Substitutions in a nanobody against RutC

The target is aminoacrylate peracid reductase RutC from Pseudomonadota: MNAITRIESNPKLSRAVVHNGVAWFSGIVATDWSEDIAGQTRQVLARLDELLEGVGSNRSRILSAQIWMKDMVADFDRINEVWSQWFTPGETPARATSQVTFDEADIRLELIVVAAVKA

The starting binder is a 124-residue nanobody: QVQLVESGGGLVQAGDSLRVSCAGSGFIGLPLYMGWFRQAPGKEREFVASIGVFGVEKYADSVRGRFTISRDNAESMMYLQMNSLKPEDTAVYYCAATGFGGGSYLTPEGYAYWGQGTQVTVSS

Computed backbone of the complex, before any changes:
């Protein structure tokens, strides 16, 4: 029976769940929502690096990413500029991007990641 | 309630070794990071070492090569093996663990739970 490891849990969710060499992370938003899309994306990616390192992963081991955005028309080109520069060439994940409604008006993105963890 | 309790502090001579332990209880899930910080009299609490849930280690430059952090998730324990101790290592040593919320694991602000500390004194 393969163990499921739950990390930083509360009654509603876990920050991360690890099973069979794969980590599923809860959604990541910026902590300072006063910044524009580029600033919020940099905050989210910095936090993602810390989460990945904590489970023994890194940005080149991300398998899939979903980017949920407040305003794709306004922000899509700028988020892609920050996003693409963050990766090593050739090591980008599978990705989907959608426009969504957030319960907090100033949030501009939420990132959902699945990554491989070292065996 | 999450609780962290340090033990193993004491008085030793320069060049000696000492192992401090941190016993944790009350976690719903595992902390992403656990870490050791220390505070000398009149100084701010400073980072010593951290360890991720699956064993990735980080060390302050002042202790790298002399200190080894380890973690036992099954027993909810964390340890700091301190070798080649120097008088400047004298401090209260605190264990810490991350919780839901986040922050940098290299600073005190990244940790939600703290022990009460254990004194380590290194005489010359």
């Amino acid at each position: 029976m393969n163990a499921i490891t739950r990390i930083e849990s509360n009654p509603k969710l876990s920050r991360a769940v690890v099973h069979n060499g794969v980590a599923w992370f809860s959604g990541i938003v910026a902590t300072d929502w006063s910044e524009d899309i580029a600033g919020q994306t940099r905050q989210v990616l910095a936090r993602l690096d810390e989460l990945l390192e904590g489970v023994g992963s890194n940005r080149s081991r991300i398998l899939s990413a979903q980017i949920w955005m407040k305003d794709m028309v306004a922000d899509f080109d700028r988020i892609n500029e920050v996003w693409s520069q963050w990766f090593t060439p050739g090591e980008t994940p599978a990705r989907a991007t959608s426009q969504v409604t957030f319960d907090e008006a100033d949030i501009r993105l939420e990132l959902i990641v699945v990554a491989a963890v070292k065996a | 309630q999450v609780q962290l309790v340090e033990s193993g502090g004491g008085l030793v001579q320069a060049g000696d070794s000492l192992r401090v332990s941190c016993a944790g209880s009350g976690f719903i899930g595992l902390p992403l990071y656990m870490g050791w910080f220390r505070q000398a009299p009149g100084k701010e609490r400073e980072f010593v070492a951290s360890i991720g849930v699956f064993g990735v280690e980080k060390y302050a430059d002042s202790v790298r090569g002399r200190f080894t952090i380890s973690r036992d998730n099954a027993e909810s324990m964390m340890y700091l093996q301190m070798n080649s101790l120097k008088p400047e290592d004298t401090a209260v040593y605190y264990c810490a663990a991350t919780g839901f919320g986040g922050g940098s694991y290299l600073t005190p602000e990244g940790y939600a739970y703290w022990g009460q500390g254990t004194q380590v004194t290194v005489s010359s």

The site spans the target's strand and loop residues from Thr5 to Val18, nearby Phe25, Ser26 and Thr31, and a helix from Arg47 to Val55. Numbering is sequential along each chain rather than by an antibody scheme. Every structure and effect on binding here is computed, not measured.

1. Does p.Gly52Glu/p.Val53Phe/p.Gly102Ala leave predicted binding intact? No, it impairs it severely, leaving no reliable pose. In the binder's CDR2, Gly52 and Val53 originally lie against target Gly54, with Val53 bonding to its backbone and touching target Val55. Larger side chains may crowd this close approach, though the CDR3 substitution could also contribute.

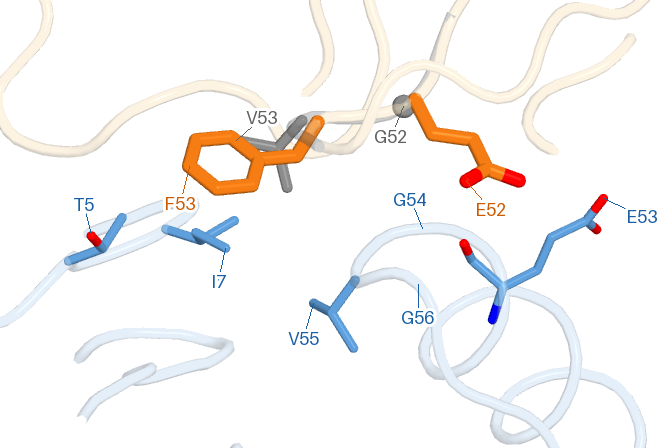
Binder p.Val53Phe/p.Gly52Glu near target Gly54 and Val55, with old side chains gray, new ones orange and target residues blue. Each close-up shows one of several predicted models, with close polar atoms joined by dashes; the text follows the consensus of the predictions, so the two can differ.

2. The p.Pro31Tyr/p.Gly102Gln variant is predicted to outbind the running best: agree or disagree? Disagree; it is modelled to bind worse. Binder Tyr31 only grazes target Ile7 and Glu8, as proline does, while Gln102 gains packing against target Thr31. The contacts do not explain the decline; perhaps proline helps shape CDR1.

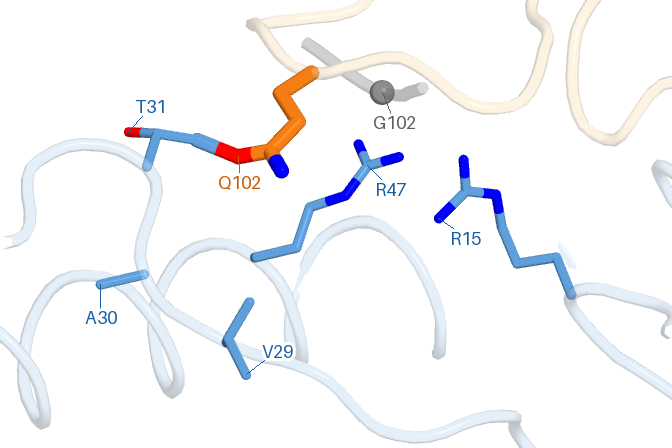
Binder p.Gly102Gln near target Arg15, Thr31 and Arg47.

3. Does p.Leu32Lys/p.Tyr33Pro/p.Ser104Asp help or hurt predicted binding? It hurts greatly, and the pose becomes uncertain. Binder Leu32 normally nestles against target Ile7 and Leu51, while Tyr33 hydrogen-bonds to the helix backbone. Lysine would bring charge into a greasy patch, proline cannot make those bonds, and Asp104 might repel target Glu50.

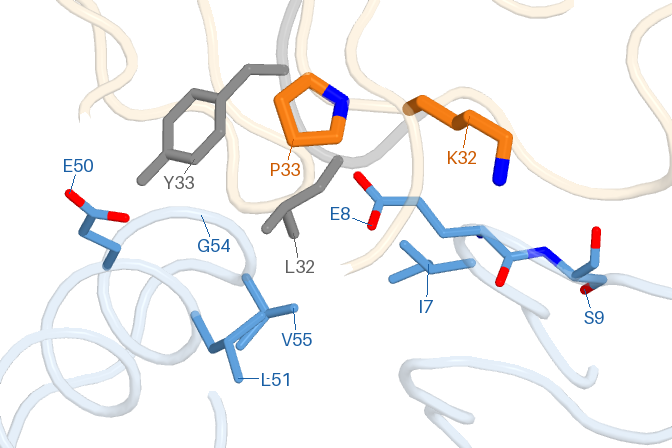
Binder p.Leu32Lys/p.Tyr33Pro, overlaid on the earlier pose, near target Ile7, Glu50, Leu51 and Gly54.

4. Is the binder expected to bind better with p.Phe54Gln/p.Gly99Leu? No, far worse, with no dependable placement. Binder Phe54 covers target Thr5, Val18, Val55 and Val117, a largely hydrophobic surface that probably suits glutamine poorly. Leucine may also be too bulky where binder Gly99 skims target Glu8.

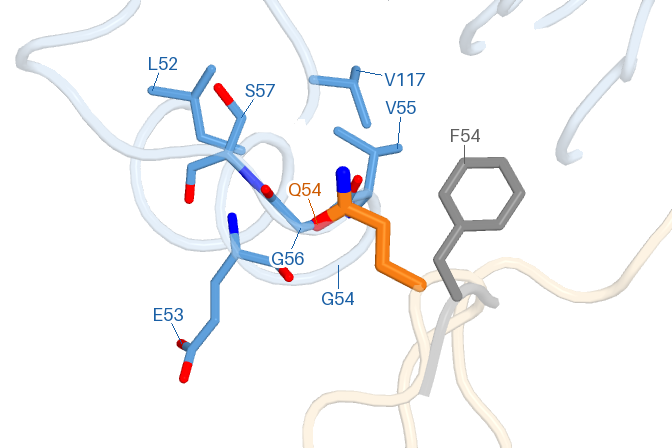
Binder p.Phe54Gln, overlaid on the earlier pose, near target Val55 and Val117.

5. Does modelled binding survive p.Leu30Glu/p.Gly102Glu? Yes, essentially untouched. Binder residue 30 bonds to target Arg6 and Glu8 through its backbone, which glutamate preserves. Binder Glu102 reaches target Thr31 and Ser104 bonds to target Glu50, while Phe100 trades target Leu13 and Arg15 for Asn10. The starting design stays the running best.

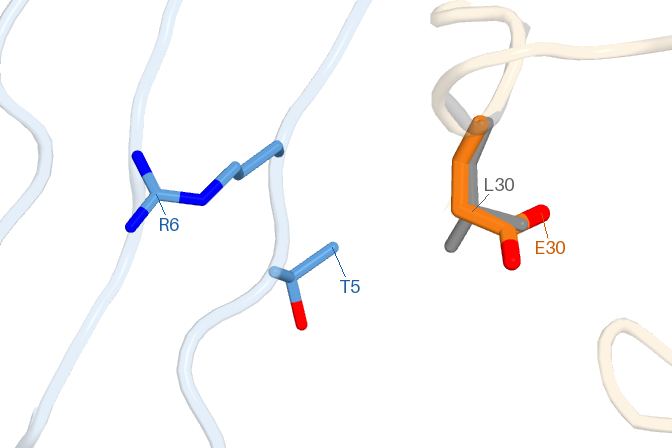
Binder p.Leu30Glu beside target Thr5 and Arg6.

6. Would you agree that p.Phe100Gly/p.Gly103His improves predicted binding? Disagree; it is about equal. Binder residue 100 gives up its packing against target Leu13 and Arg15, and His103 merely brushes target Glu50. With no evident compensation, the phenyl ring appears to contribute little.

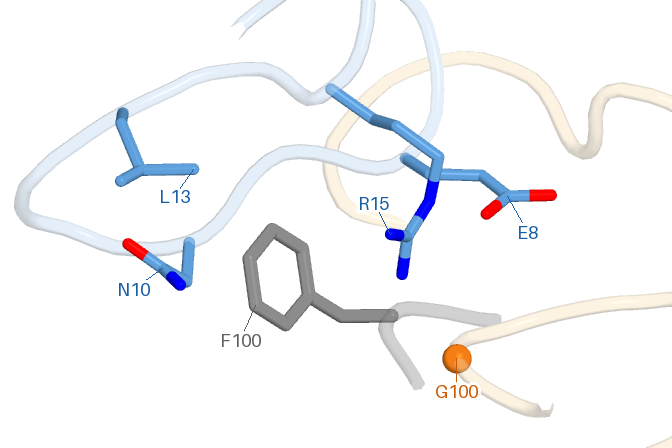
Binder p.Phe100Gly near target Glu8, Asn10, Leu13 and Arg15.

7. Say whether p.Leu32Trp/p.Tyr33Thr/p.Gly99Tyr helps or hurts computed binding. It hurts badly, and no convincing complex forms. Tryptophan may overfill binder Leu32's space between target Ile7 and Leu51, threonine is probably too short to replace Tyr33 against the helix, and Tyr99 adds bulk near target Glu8. Their effects cannot be separated.

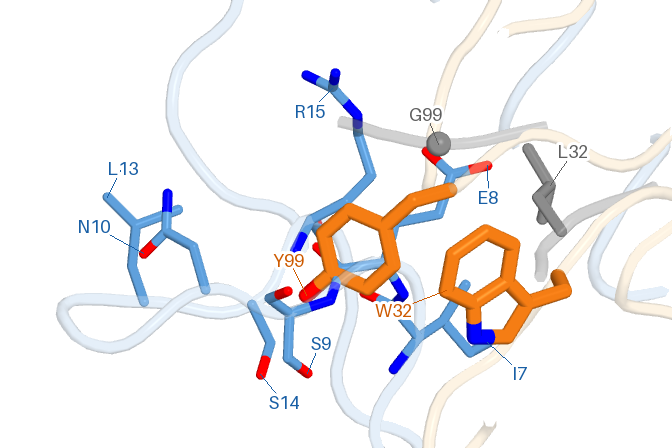
Binder p.Leu32Trp/p.Gly99Tyr, overlaid on the earlier pose, near target Ile7, Glu8 and Arg15.

8. Does predicted binding improve with p.Ile28Pro/p.Leu32Pro? No, it is much worse, and the pose is unreliable. Binder Ile28 ordinarily rests on target Ser9, and Leu32's backbone bonds to target Glu8. Proline lacks an amide hydrogen and restricts the backbone, so these substitutions plausibly distort CDR1 and remove hydrophobic packing.

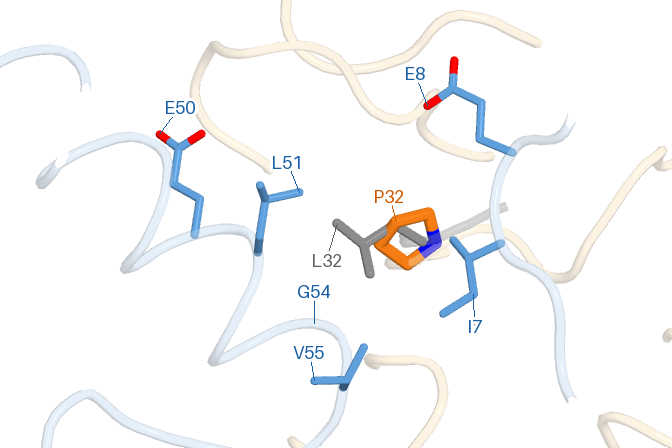
Binder p.Leu32Pro near target Ile7, Glu8 and Leu51.

9. Does p.Pro31Leu/p.Tyr105Phe preserve predicted binding? No, it impairs it sharply, with no trustworthy pose. Phenylalanine lacks the hydroxyl through which binder Tyr105 bonds to target Glu53. Binder Pro31 hardly contacts the target, yet both variants replacing it fare poorly, suggesting a role in loop shape.

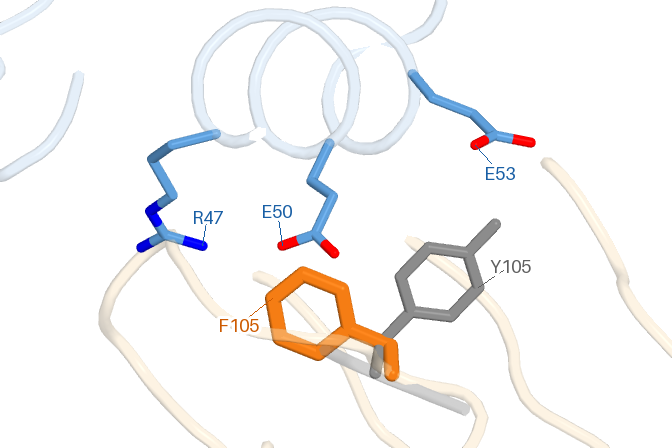
Binder p.Tyr105Phe, overlaid on the earlier pose, near target Arg47, Glu50 and Glu53.

10. The p.Leu30His/p.Tyr33Asn variant is modelled as the stronger binder: agree or disagree? Disagree; its predicted binding is worse. Binder His30 keeps the backbone bonds and adds packing against target Thr5. Asn33, however, loses tyrosine's bonds to target Glu50 and Gly54 and its packing on Gly54. Losing the ring against the helix is the likelier cost.

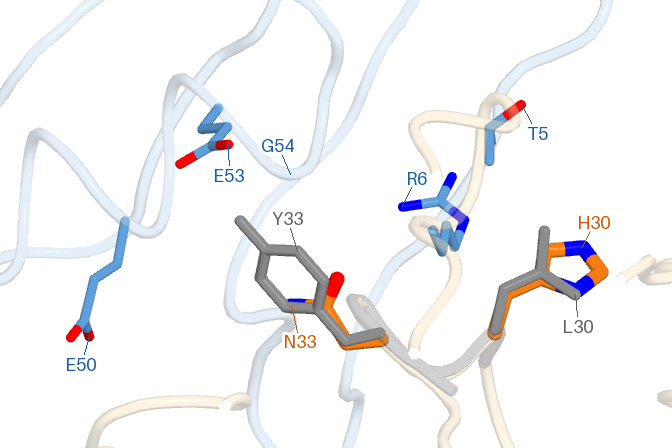
Binder p.Leu30His/p.Tyr33Asn near target Thr5, Arg6, Glu50 and Gly54.

11. Does p.Lys58Tyr/p.Gly102Ser help or hurt expected binding? Neither. Binder Tyr58 replaces lysine's salt bridge to target Glu53 with a hydrogen bond and packing, apparently a fair exchange. Binder Ser102 stays peripheral, skimming target Thr31 and Arg47.

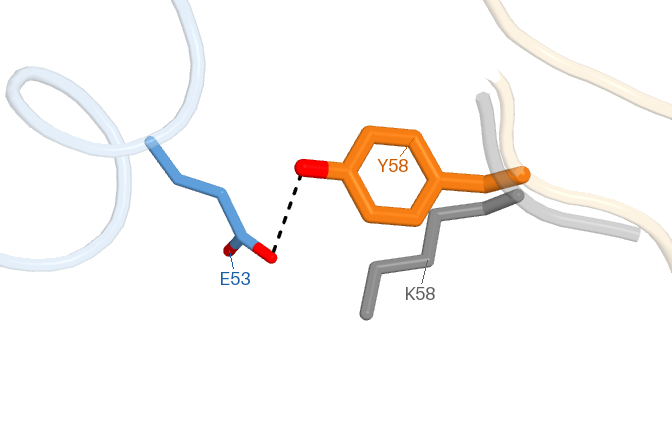
Binder p.Lys58Tyr beside target Glu53.

12. Is binding predicted to be better with p.Tyr33Phe/p.Tyr105Trp? No, about the same. Binder Phe33 loses tyrosine's hydrogen bonds but still lies on target Gly54. Binder Trp105 exchanges a bond to target Glu53 for packing against Glu50 and Glu53. Aromatic packing seems able to stand in for these hydroxyl bonds.

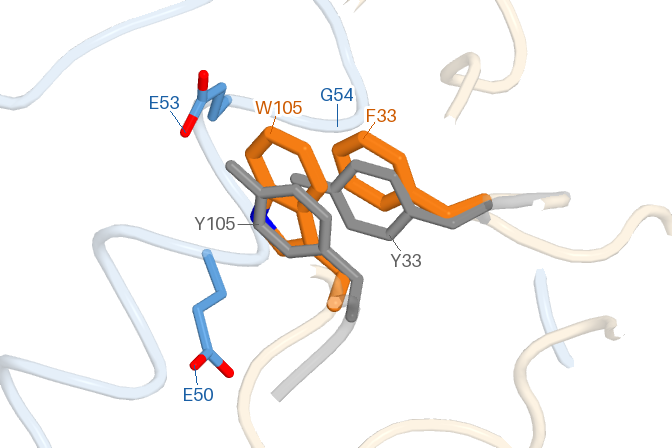
Binder p.Tyr33Phe/p.Tyr105Trp near target Glu50, Glu53 and Gly54.

13. Does p.Leu30Pro/p.Phe100Trp leave predicted binding intact? Yes, and it improves it. Binder Trp100 retains packing on target Leu13 and Arg15, adds Ser14, and bonds to the Glu8 backbone through an indole NH that phenylalanine lacks. Binder Pro30 keeps the backbone bond to target Glu8 but loses that to Arg6. Elsewhere, binder Gly99 and Ser104 gain bonds to target Arg15 and Glu50, and Tyr105 switches from target Glu53 to Arg47. Either substitution may contribute, and this becomes the running best.

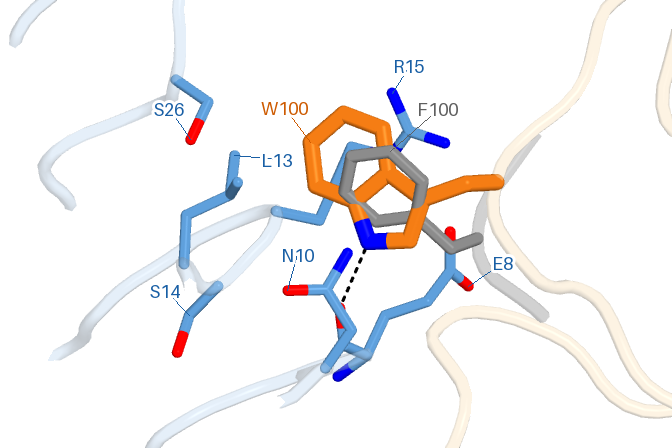
Binder p.Phe100Trp near target Glu8, Leu13, Ser14 and Arg15.

14. Would you agree that p.Gly29Ser/p.Leu32Phe beats the running best in predicted binding? Agree; it is modelled to bind better. Binder Ser29 turns glycine's glancing contact into hydrogen bonds with target Arg6, Glu8 and Ser9. Binder Phe32 keeps leucine's contacts and extends to target Arg15, Ala16, Phe25 and Val55, apparently filling the pocket more completely. Although binder Val53 loses its backbone bond to target Gly54, both substitutions carry forward.

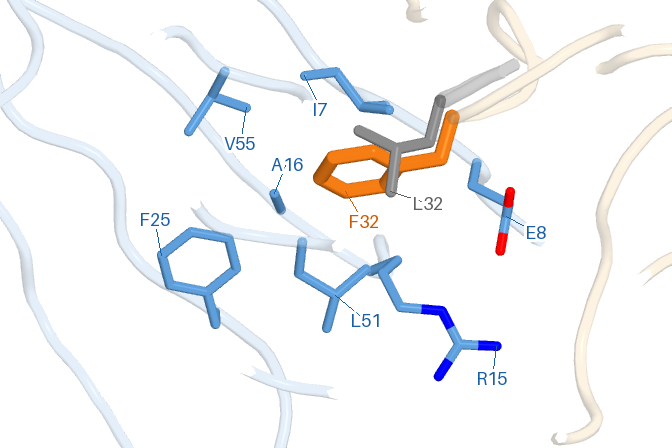
Binder p.Leu32Phe among target Ile7, Ala16, Phe25, Leu51 and Val55.

15. Say whether p.Tyr33Phe/p.Gly52Ala/p.Thr107Ser helps or hurts modelled binding. It helps. Binder Phe33 trades hydrogen bonds for packing on target Glu50 while still covering Gly54, and Ala52's methyl newly meets target Gly54. Binder residue 107 has no consistent contact before or after, and Gly101 and Tyr105 release target Arg47. Snugger packing against the helix may explain the gain, and all three substitutions join the running best.

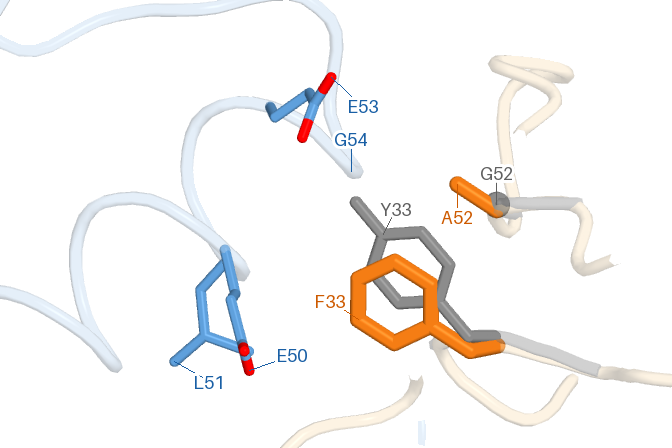
Binder p.Tyr33Phe/p.Gly52Ala against target Glu50, Leu51, Glu53 and Gly54.

16. Is the binder predicted to bind better with p.Val53Leu/p.Thr98Ala/p.Gly99Leu? No, far worse, with no credible pose. In the running best, binder Val53 touches target Ile7, Thr98 bonds to target Glu8, and Gly99's backbone bonds to target Arg15. Alanine removes the bonding hydroxyl, and either leucine may crowd its surroundings.

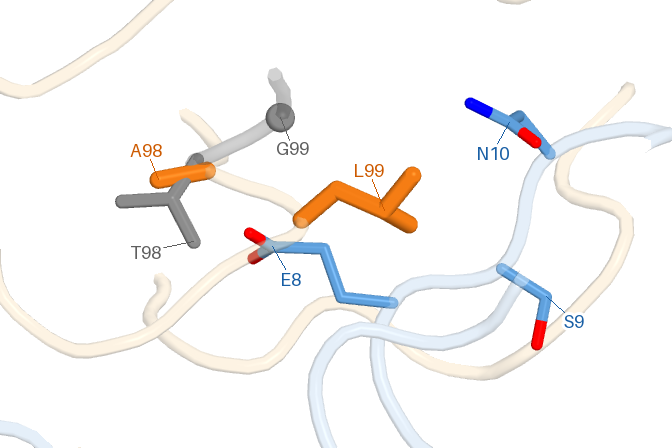
Binder p.Gly99Leu/p.Thr98Ala, overlaid on the earlier pose, near target Glu8, Ser9 and Asn10.

17. Does predicted binding withstand p.Ile28Thr/p.Phe32Leu? No, it is greatly impaired. Binder Thr28 loses isoleucine's packing on target Ser9, Asn10 and Pro11. Binder Leu32 no longer reaches target Arg15, Ala16, Phe25 or Val55, and Ser29 releases target Arg6. Leucine serves in earlier designs, so the drop may reflect both substitutions loosening CDR1.

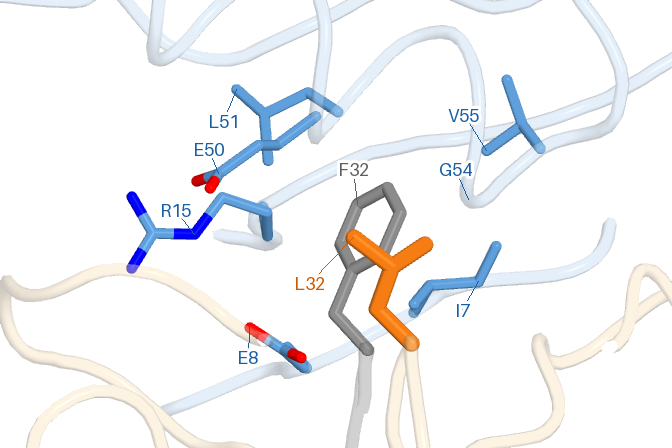
Binder p.Phe32Leu near target Ile7, Arg15, Leu51 and Val55.

The overall best is variant 15, which has a confidently modelled interface and is predicted to bind far better than the start. It carries p.Gly29Ser/p.Leu30Pro/p.Leu32Phe/p.Tyr33Phe/p.Gly52Ala/p.Phe100Trp/p.Thr107Ser.

Its sequence is: QVQLVESGGGLVQAGDSLRVSCAGSGFISPPFFMGWFRQAPGKEREFVASIAVFGVEKYADSVRGRFTISRDNAESMMYLQMNSLKPEDTAVYYCAATGWGGGSYLSPEGYAYWGQGTQVTVSS

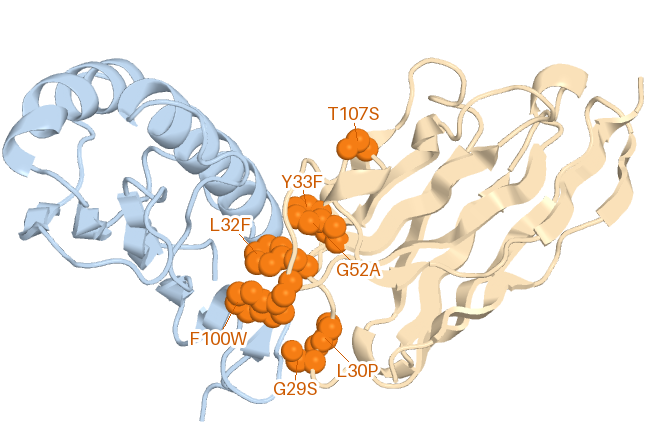
The final complex, with target pale blue, binder pale orange and side chains differing from the start as orange spheres.

For this target, the predictions favor a hydrophobic center edged with hydrogen bonds. Binder Phe32 fills the pocket around target Ile7, Phe25 and Leu51, and binder Phe54 covers target Val18 and Val55. An aromatic ring at binder position 33 and a small alanine at 52 suit the helix at target Gly54. Along target Arg6 to Arg15, the models favor binder Ile28 for packing, Ser29 and Thr98 for hydroxyl bonds, and Trp100 for both packing and bonding. Target Glu53 accepts lysine or tyrosine at binder position 58, and tyrosine or tryptophan at 105. Binder position 30, which bonds through its backbone, tolerates varied side chains.

The predictions argue against replacing binder Pro31, enlarging Val53 or Gly99, removing the ring at 33 or 54, or placing lysine, proline or tryptophan at 32. Because every variant combines substitutions, each of these preferences remains an inference.